User: Which surface of the Rv2525c-like glycoside hydrolase-like domain-containing protein from Actinomycetes does this 66-residue minibinder cover?

Target, possibly a single domain: MRYLSKDPSKNLTLAEATALAAAGIWCGVVWETTAGRALDGRAAGAADAREAVRQAAACGMPGGRPIYFAVDTDTTWPRVAAYFQGVRDVLPAEQIGVYGGIRIVAAAADSGLVSWYWQAEAWSGGRWEPRAHIRQAGTSRIDGVEVDNNTGWADDIGQWMPGRPYTLTNNPAARSTDRRRLDEEVR

Starting binder: NISDLVKLPPGAIFLSVEFPMLKKLPEKPVKLEIIVRYKDGDKEKTAHVTVRAVGDKYEILSIKVS

Predicted starting complex, target first:
Amino acid sequence: MRYLSKDPSKNLTLAEATALAAAGIWCGVVWETTAGRALDGRAAGAADAREAVRQAAACGMPGGRPIYFAVDTDTTWPRVAAYFQGVRDVLPAEQIGVYGGIRIVAAAADSGLVSWYWQAEAWSGGRWEPRAHIRQAGTSRIDGVEVDNNTGWADDIGQWMPGRPYTLTNNPAARSTDRRRLDEEVR
Amino acid sequence: NISDLVKLPPGAIFLSVEFPMLKKLPEKPVKLEIIVRYKDGDKEKTAHVTVRAVGDKYEILSIKVS
């Protein structure tokens, strides 16, 4: 996972996404500016979604893949729902993810406004939403570099490679299980 | 950050993937670990993927299954 933001120094680039794809590594993106941006209402959500779509397209993200939007503060869904309605003004629910504590992720999942859930351990009281696609728990320092540790609990967590059109077969009823087959899962 | 990339055998069942998210692109090479857990028949297996990352460059150094 990589950032999309107003600060280009930490953003995903087409060159990086292409290098990941050449190595056979899938990528995905999360939009984050300030920790409290999601409190800024519907117009802010629409503006952020428009820019996130522009940046993701410039990195080669295929149509139909999601962008995660960060709620990086201890808050509740009613306080941020207007922001995500603004994101919904630009993107369909199937292309919107949310990152946040359990109060955000659980309520977001109940709402139907967004479809991908990345729960942070922070603000969660040791509880995990079973519907979360990604769980973030803990940090590590690897050769002096700090990383956030994540576990994906689904074979499709919204990952993509540039130039790999997903939308040719992106009927949600027909295609959501095909990503799991690409991870070679058989039940 | 790095998604799973393990070439699973036919019929394998994905369980989970552990992956790091970089806060900043590394200026010096670092070794990142991606850990994919899956079932191959009755056996749970772990693919340990070691990735060298520096700047916006990535190279898979090894994939070890246990």

Reply: It covers a strand edge and a neighbouring helical patch. The binder's first strand pairs with the target backbone at D148, N150 and G152, while its fourth strand meets target E16, L20 and I25. All structures and outcomes here are computed predictions, untested by experiment. The starting binder is the reference until a mutant improves on it.

User: Does the S16G mutant bind less or more avidly than the reference?

Reply: Less avidly, by prediction. Binder S16, in the first strand, rests against target W153, and the mutant cannot be placed reliably. Glycine removes the side chain and may loosen the strand.

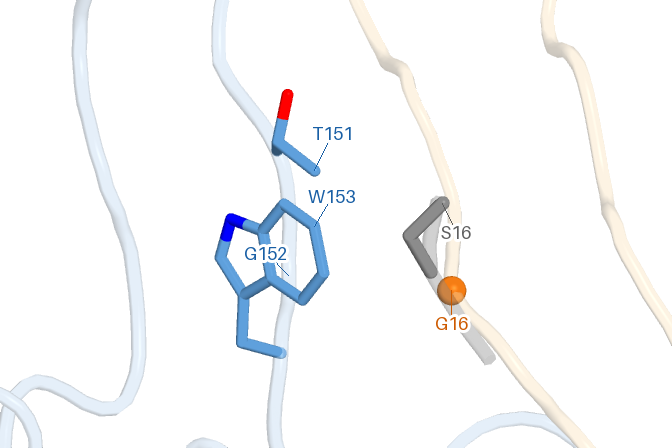
S16G near target T151, G152 and W153, with the old side chain gray, the new one orange and target residues blue. The close-ups each come from a single predicted structure, whose polar contacts are dashed; only those that persist from model to model count as bonds in the text.

User: How would P10D change engagement with the target?

Reply: Predicted engagement is about unchanged. Neither residue makes a lasting target contact from this loop, although the pose shifts and binder Y58 reaches target A19.

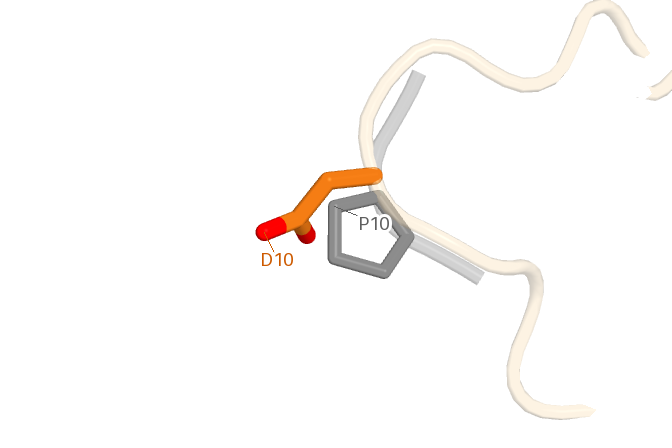
P10D, with the old binder laid onto the new pose.

User: Following M21Y, how does the binder compare with the reference?

Reply: It is predicted to bind worse. Binder M21 nestles among target M1, R2, Y3 and W118 while its backbone pairs with D148. The mutant's pose is uncertain; a rigid ring may not fit where flexible methionine does.

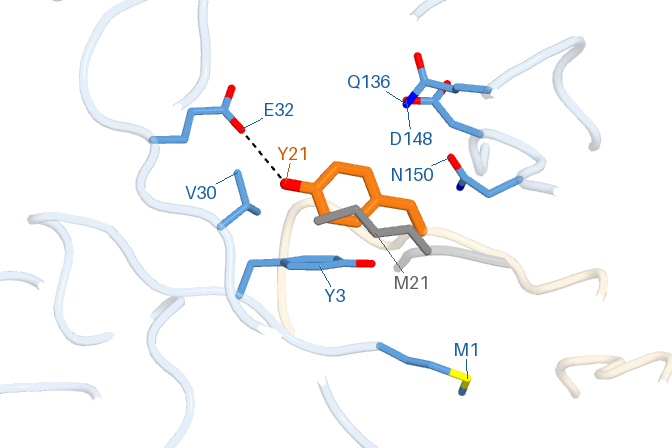
M21Y with target M1, Y3, D148 and N150.

User: Does the double mutant P9I and Y58V bind less or more avidly?

Reply: Far less avidly, as modelled, with no dependable pose. Binder P9 is a loop residue without a steady partner, whereas Y58 hydrogen-bonds to target E16 and lies against L20. Losing tyrosine is a plausible cause, but this pair cannot separate the mutations.

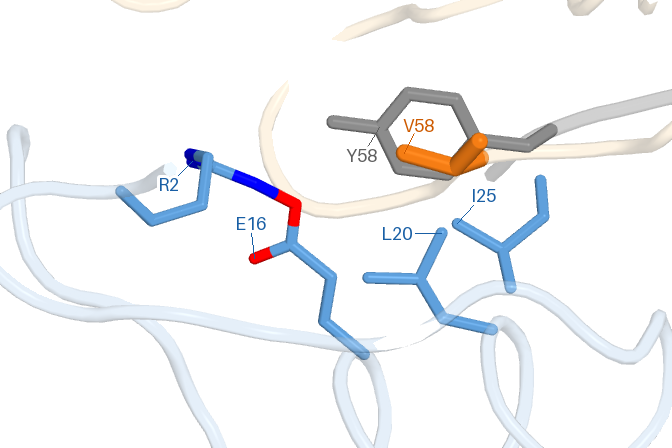
Y58V with target R2, E16, L20 and I25.

User: What does P29N do to engagement?

Reply: It leaves computed engagement much the same. Either loop residue only grazes target D143. The pose moves and binder I2 meets target Q159, without evident benefit.

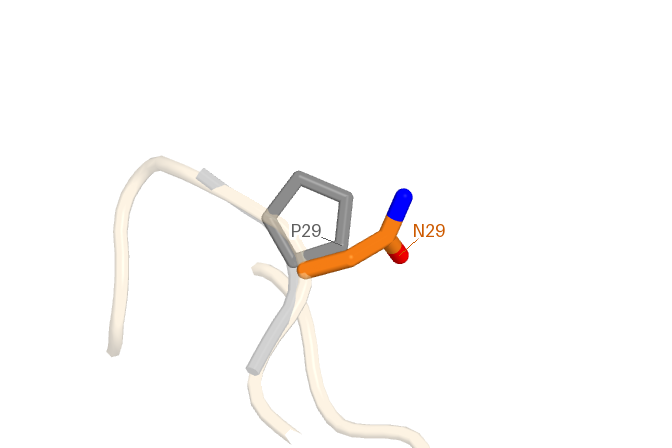
The binder around P29N.

User: How does N1W compare?

Reply: It is expected to bind comparably. The binder's terminal asparagine brushes target W26, and tryptophan only skims target M1, W26, C27 and G28. A shifted pose brings binder E18, Y58 and I60 against target T151, A19 and A23 respectively, for no net gain.

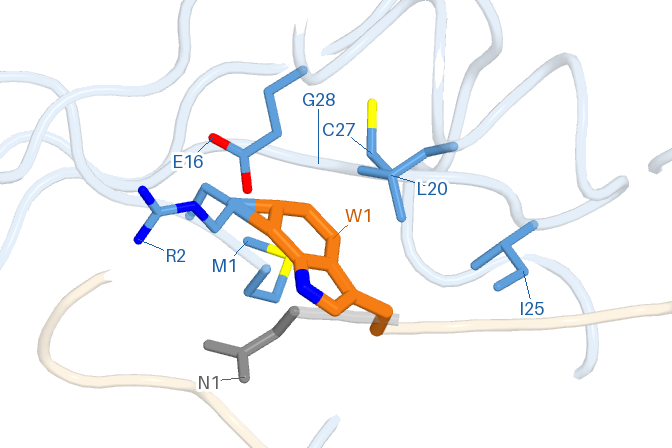
N1W with target M1, I25, C27 and G28.

User: Is binding less or more avid with Y58T?

Reply: Far less avid in the prediction, and the binder's placement becomes uncertain. Threonine keeps a hydroxyl but is probably too short to reach target E16 and cover L20 as tyrosine does.

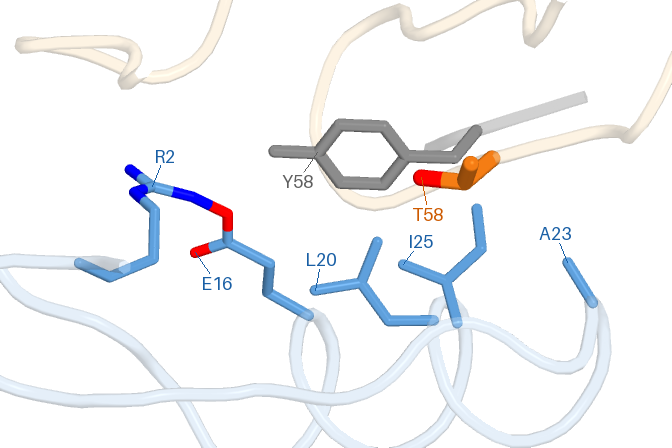
Y58T with target E16, L20 and A23.

User: How would N1M affect engagement?

Reply: It strengthens predicted engagement, and this mutant becomes the reference. Where asparagine merely brushes target W26, binder M1 forms a backbone hydrogen bond to it and lies against target D155 and D156. A flexible, nonpolar chain may settle here more easily than asparagine or bulky tryptophan.

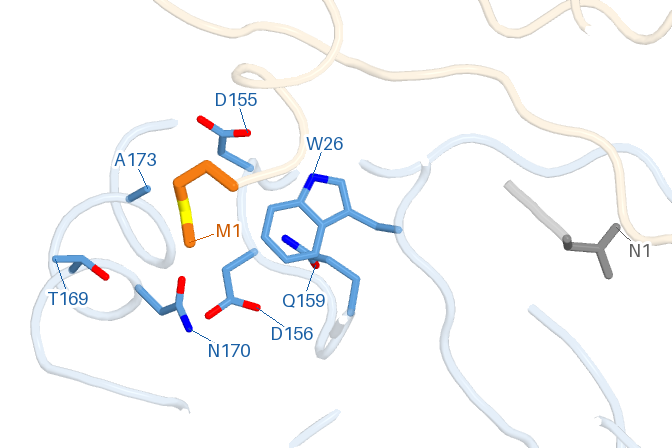
N1M near target W26, D155 and D156, with the old binder laid onto the new pose.

User: With V30R and K57L together, how does binding compare?

Reply: It is predicted to be worse. Binder V30, in the second strand, contacts target D143 and V145; arginine keeps only D143. Binder position 57 grazes target A19 either way. As the pose shifts, binder L22 loses its backbone bond to target R2, and binder K23 its packing against target E146. Lost nonpolar contact may matter, but neither mutation is isolated.

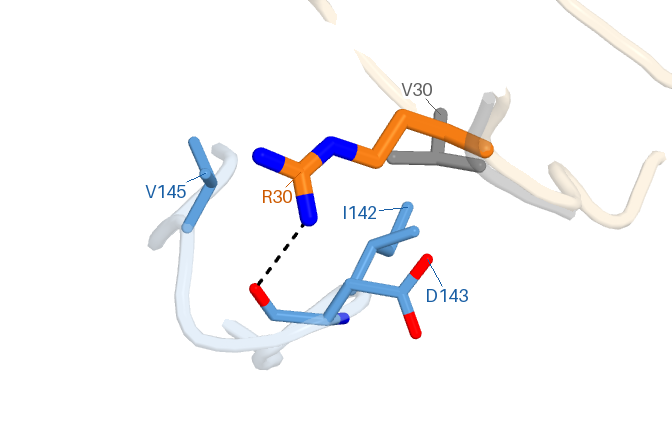
V30R with target I142, D143 and V145.

User: Does L22P bind less or more avidly?

Reply: About equally avidly, by prediction. Proline, which has no amide hydrogen, gives up this first-strand position's backbone bond to target R2 and leans on V147. Binder K23 gains a backbone bond with target E146, and binder I2 meets target W26, so the changes may cancel.

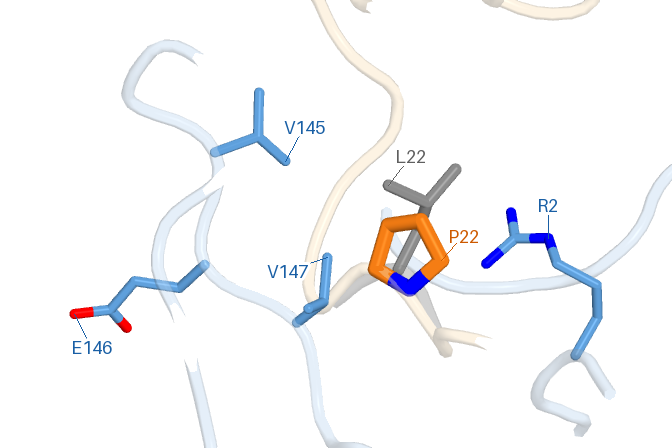
L22P with target R2, E146 and V147.

User: How does D4E alter engagement?

Reply: It strengthens modelled engagement and joins N1M in the reference. Aspartate in this loop hardly reaches target W26, while glutamate contacts target G24, W26 and M161 and forms a salt bridge with R181. The extra methylene seems to bring the same charge within reach of a partner, though binder L22 loses its bond to target R2.

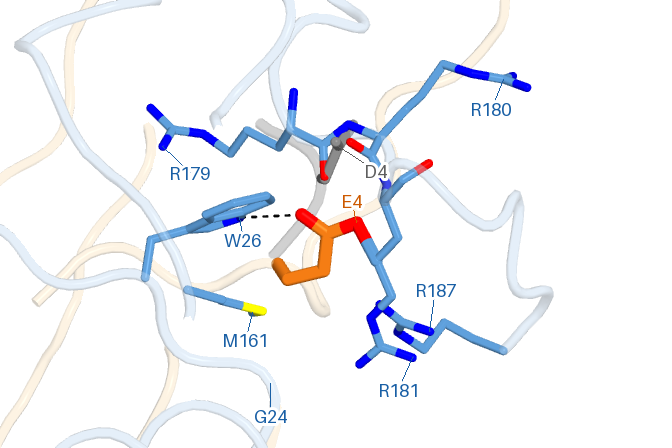
D4E near target G24, W26, M161 and R181, with the old binder laid onto the new pose.

User: Following L25Y, how does the binder fare?

Reply: It is predicted to bind far worse. Binder L25, in a loop, rests on target R2. Tyrosine instead hydrogen-bonds to target E16 and the N11 backbone, and the pose shifts. Binder M1 and L22 regain backbone bonds to target W26 and R2, so leucine's fit may be worth more than all these bonds.

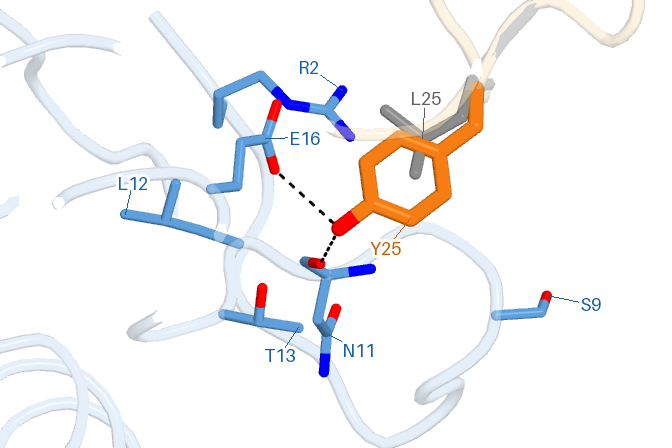
L25Y with target R2, N11 and E16.

User: Do V30K and L32F together make binding less or more avid?

Reply: Far less avid, as computed. Lysine gains a backbone bond to target D143 but lacks valine's contact with V145. Phenylalanine presses on target I142, which leucine only brushes. In the shifted pose, binder P20 moves from target V147 to I142, binder M21 leaves target R2, and binder K23 loses its salt bridge to target D148. The pair appears to disturb the first strand's seating.

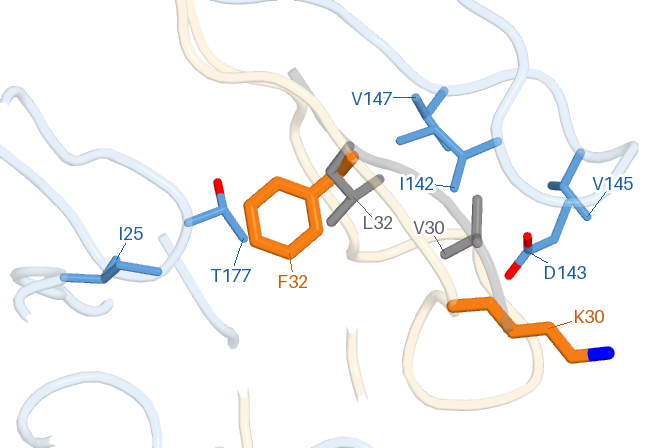
V30K and L32F with target I142, D143, V145 and V147.

User: What would I2L do to engagement?

Reply: It weakens predicted engagement. Isoleucine in this loop lightly touches target I25 and W26. In a shifted pose, leucine contacts target W26, D155, Q159 and E184 and pairs with the D155 backbone. These added contacts do not explain the decline.

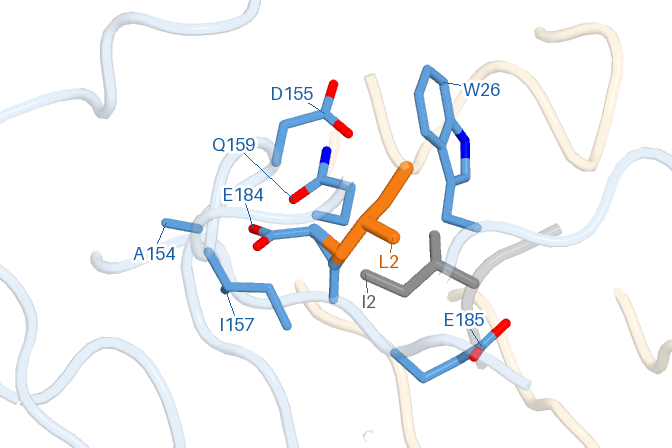
I2L near target W26, D155, Q159 and E184, with the old binder laid onto the new pose.

User: How does P9N compare with the reference?

Reply: It is expected to bind far worse. Proline has no steady target contact, asparagine just grazes target L182, and binder I60 loses target A23. That hardly accounts for so large a drop; proline may hold the loop in a useful shape.

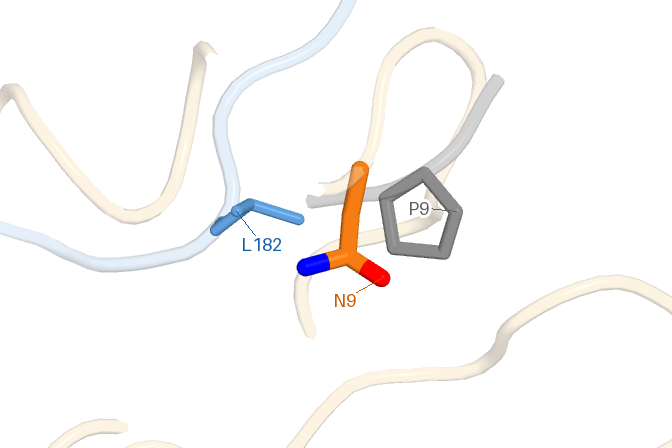
P9N with target L182.

User: Does I60W bind less or more avidly?

Reply: Less avidly, in the prediction. Binder I60, in the fourth strand, fits against target A23 and I25, whereas tryptophan scarcely meets A23 and the pose moves. This small nonpolar patch probably cannot accommodate the ring.

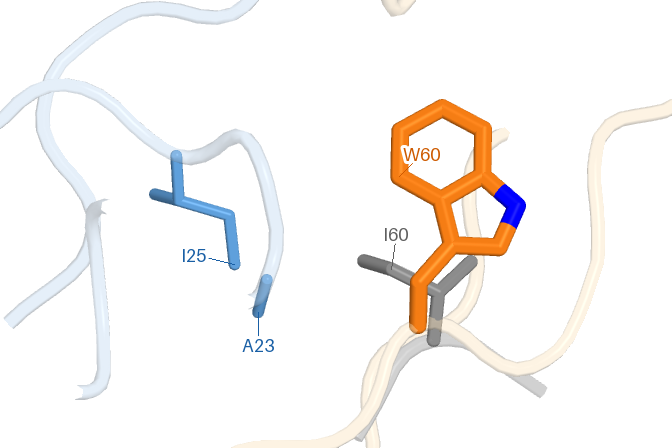
I60W with target A23 and I25.

User: How would Y58V alone change engagement?

Reply: It greatly weakens predicted engagement. Valine keeps target L20 but loses both the hydrogen bond and the packing with E16, while the pose shifts and binder L22 meets target V147. As with threonine, this suggests that tyrosine's reach matters.

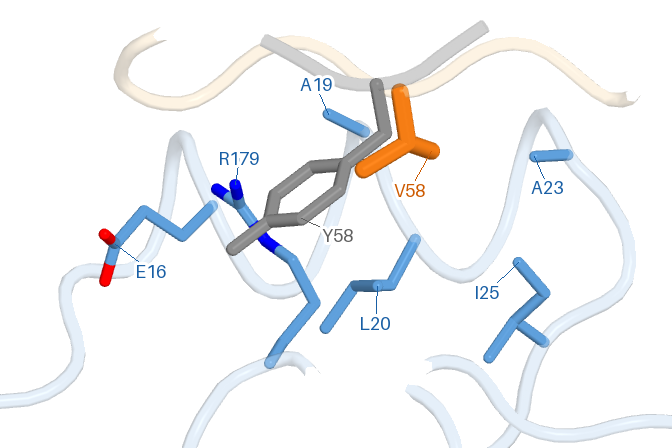
Y58V with target E16, A19 and L20.

User: Following S3I and S16N, how does the binder compare?

Reply: It is predicted to bind better, and both mutations enter the reference. Binder S3 only skims target W26, while isoleucine settles against nonpolar I25. Binder N16 keeps serine's contact with target W153 and adds T151. The pose also shifts, and neither mutation can be credited alone.

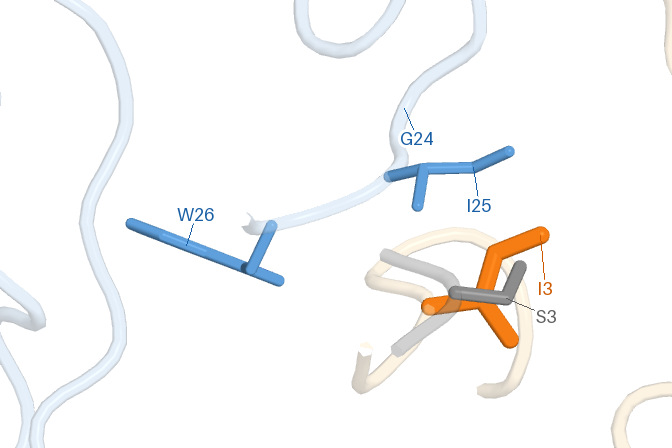
S3I with target G24, I25 and W26.

User: Which design is best overall?

Reply: The one carrying N1M, S3I, D4E and S16N. It is predicted to bind far better than the start, with a confidently modelled interface.

Final binder: MIIELVKLPPGAIFLNVEFPMLKKLPEKPVKLEIIVRYKDGDKEKTAHVTVRAVGDKYEILSIKVS

Its N-terminal contacts have rearranged. Binder M1 and I3 both lie on target I25, binder I2 and E4 pair with the target backbone at W26 and G24, and the E4 salt bridge now goes to target R164.

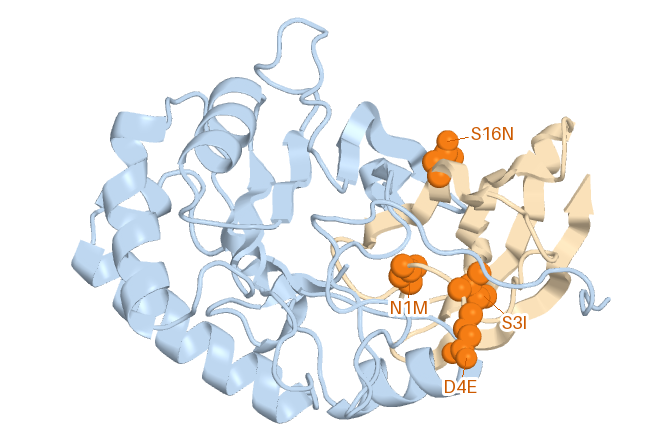
The final complex, with the target pale blue, the binder pale orange and the side chains from N1M, S3I, D4E and S16N as orange spheres.

User: What does this target want from a binder?

Reply: The predictions favor a strand that pairs with target G152, N150 and D148 through binder V17, F19 and M21, with flexible methionine at 21 and a small polar side chain at 16. Nearby, binder K23 offers a positive charge to target D148, and binder L25 and V30 supply modest nonpolar groups for target R2 and V145.

On the helical patch, they favor tyrosine at binder 58, spanning target E16 and L20, and compact isoleucine at 60. At the binder's N-terminus, they favor methionine at 1, isoleucine at 2 and glutamate at 4, with isoleucine at 3 supported only alongside N16. Proline at 9 appears worth keeping.

They argue against glycine at binder 16, short side chains at 58, large aromatics at 21, 25 or 60 and, less certainly because the mutations come in pairs, long basic residues at 30. New contacts alone do not assure better predicted binding, especially when existing packing is given up to make them.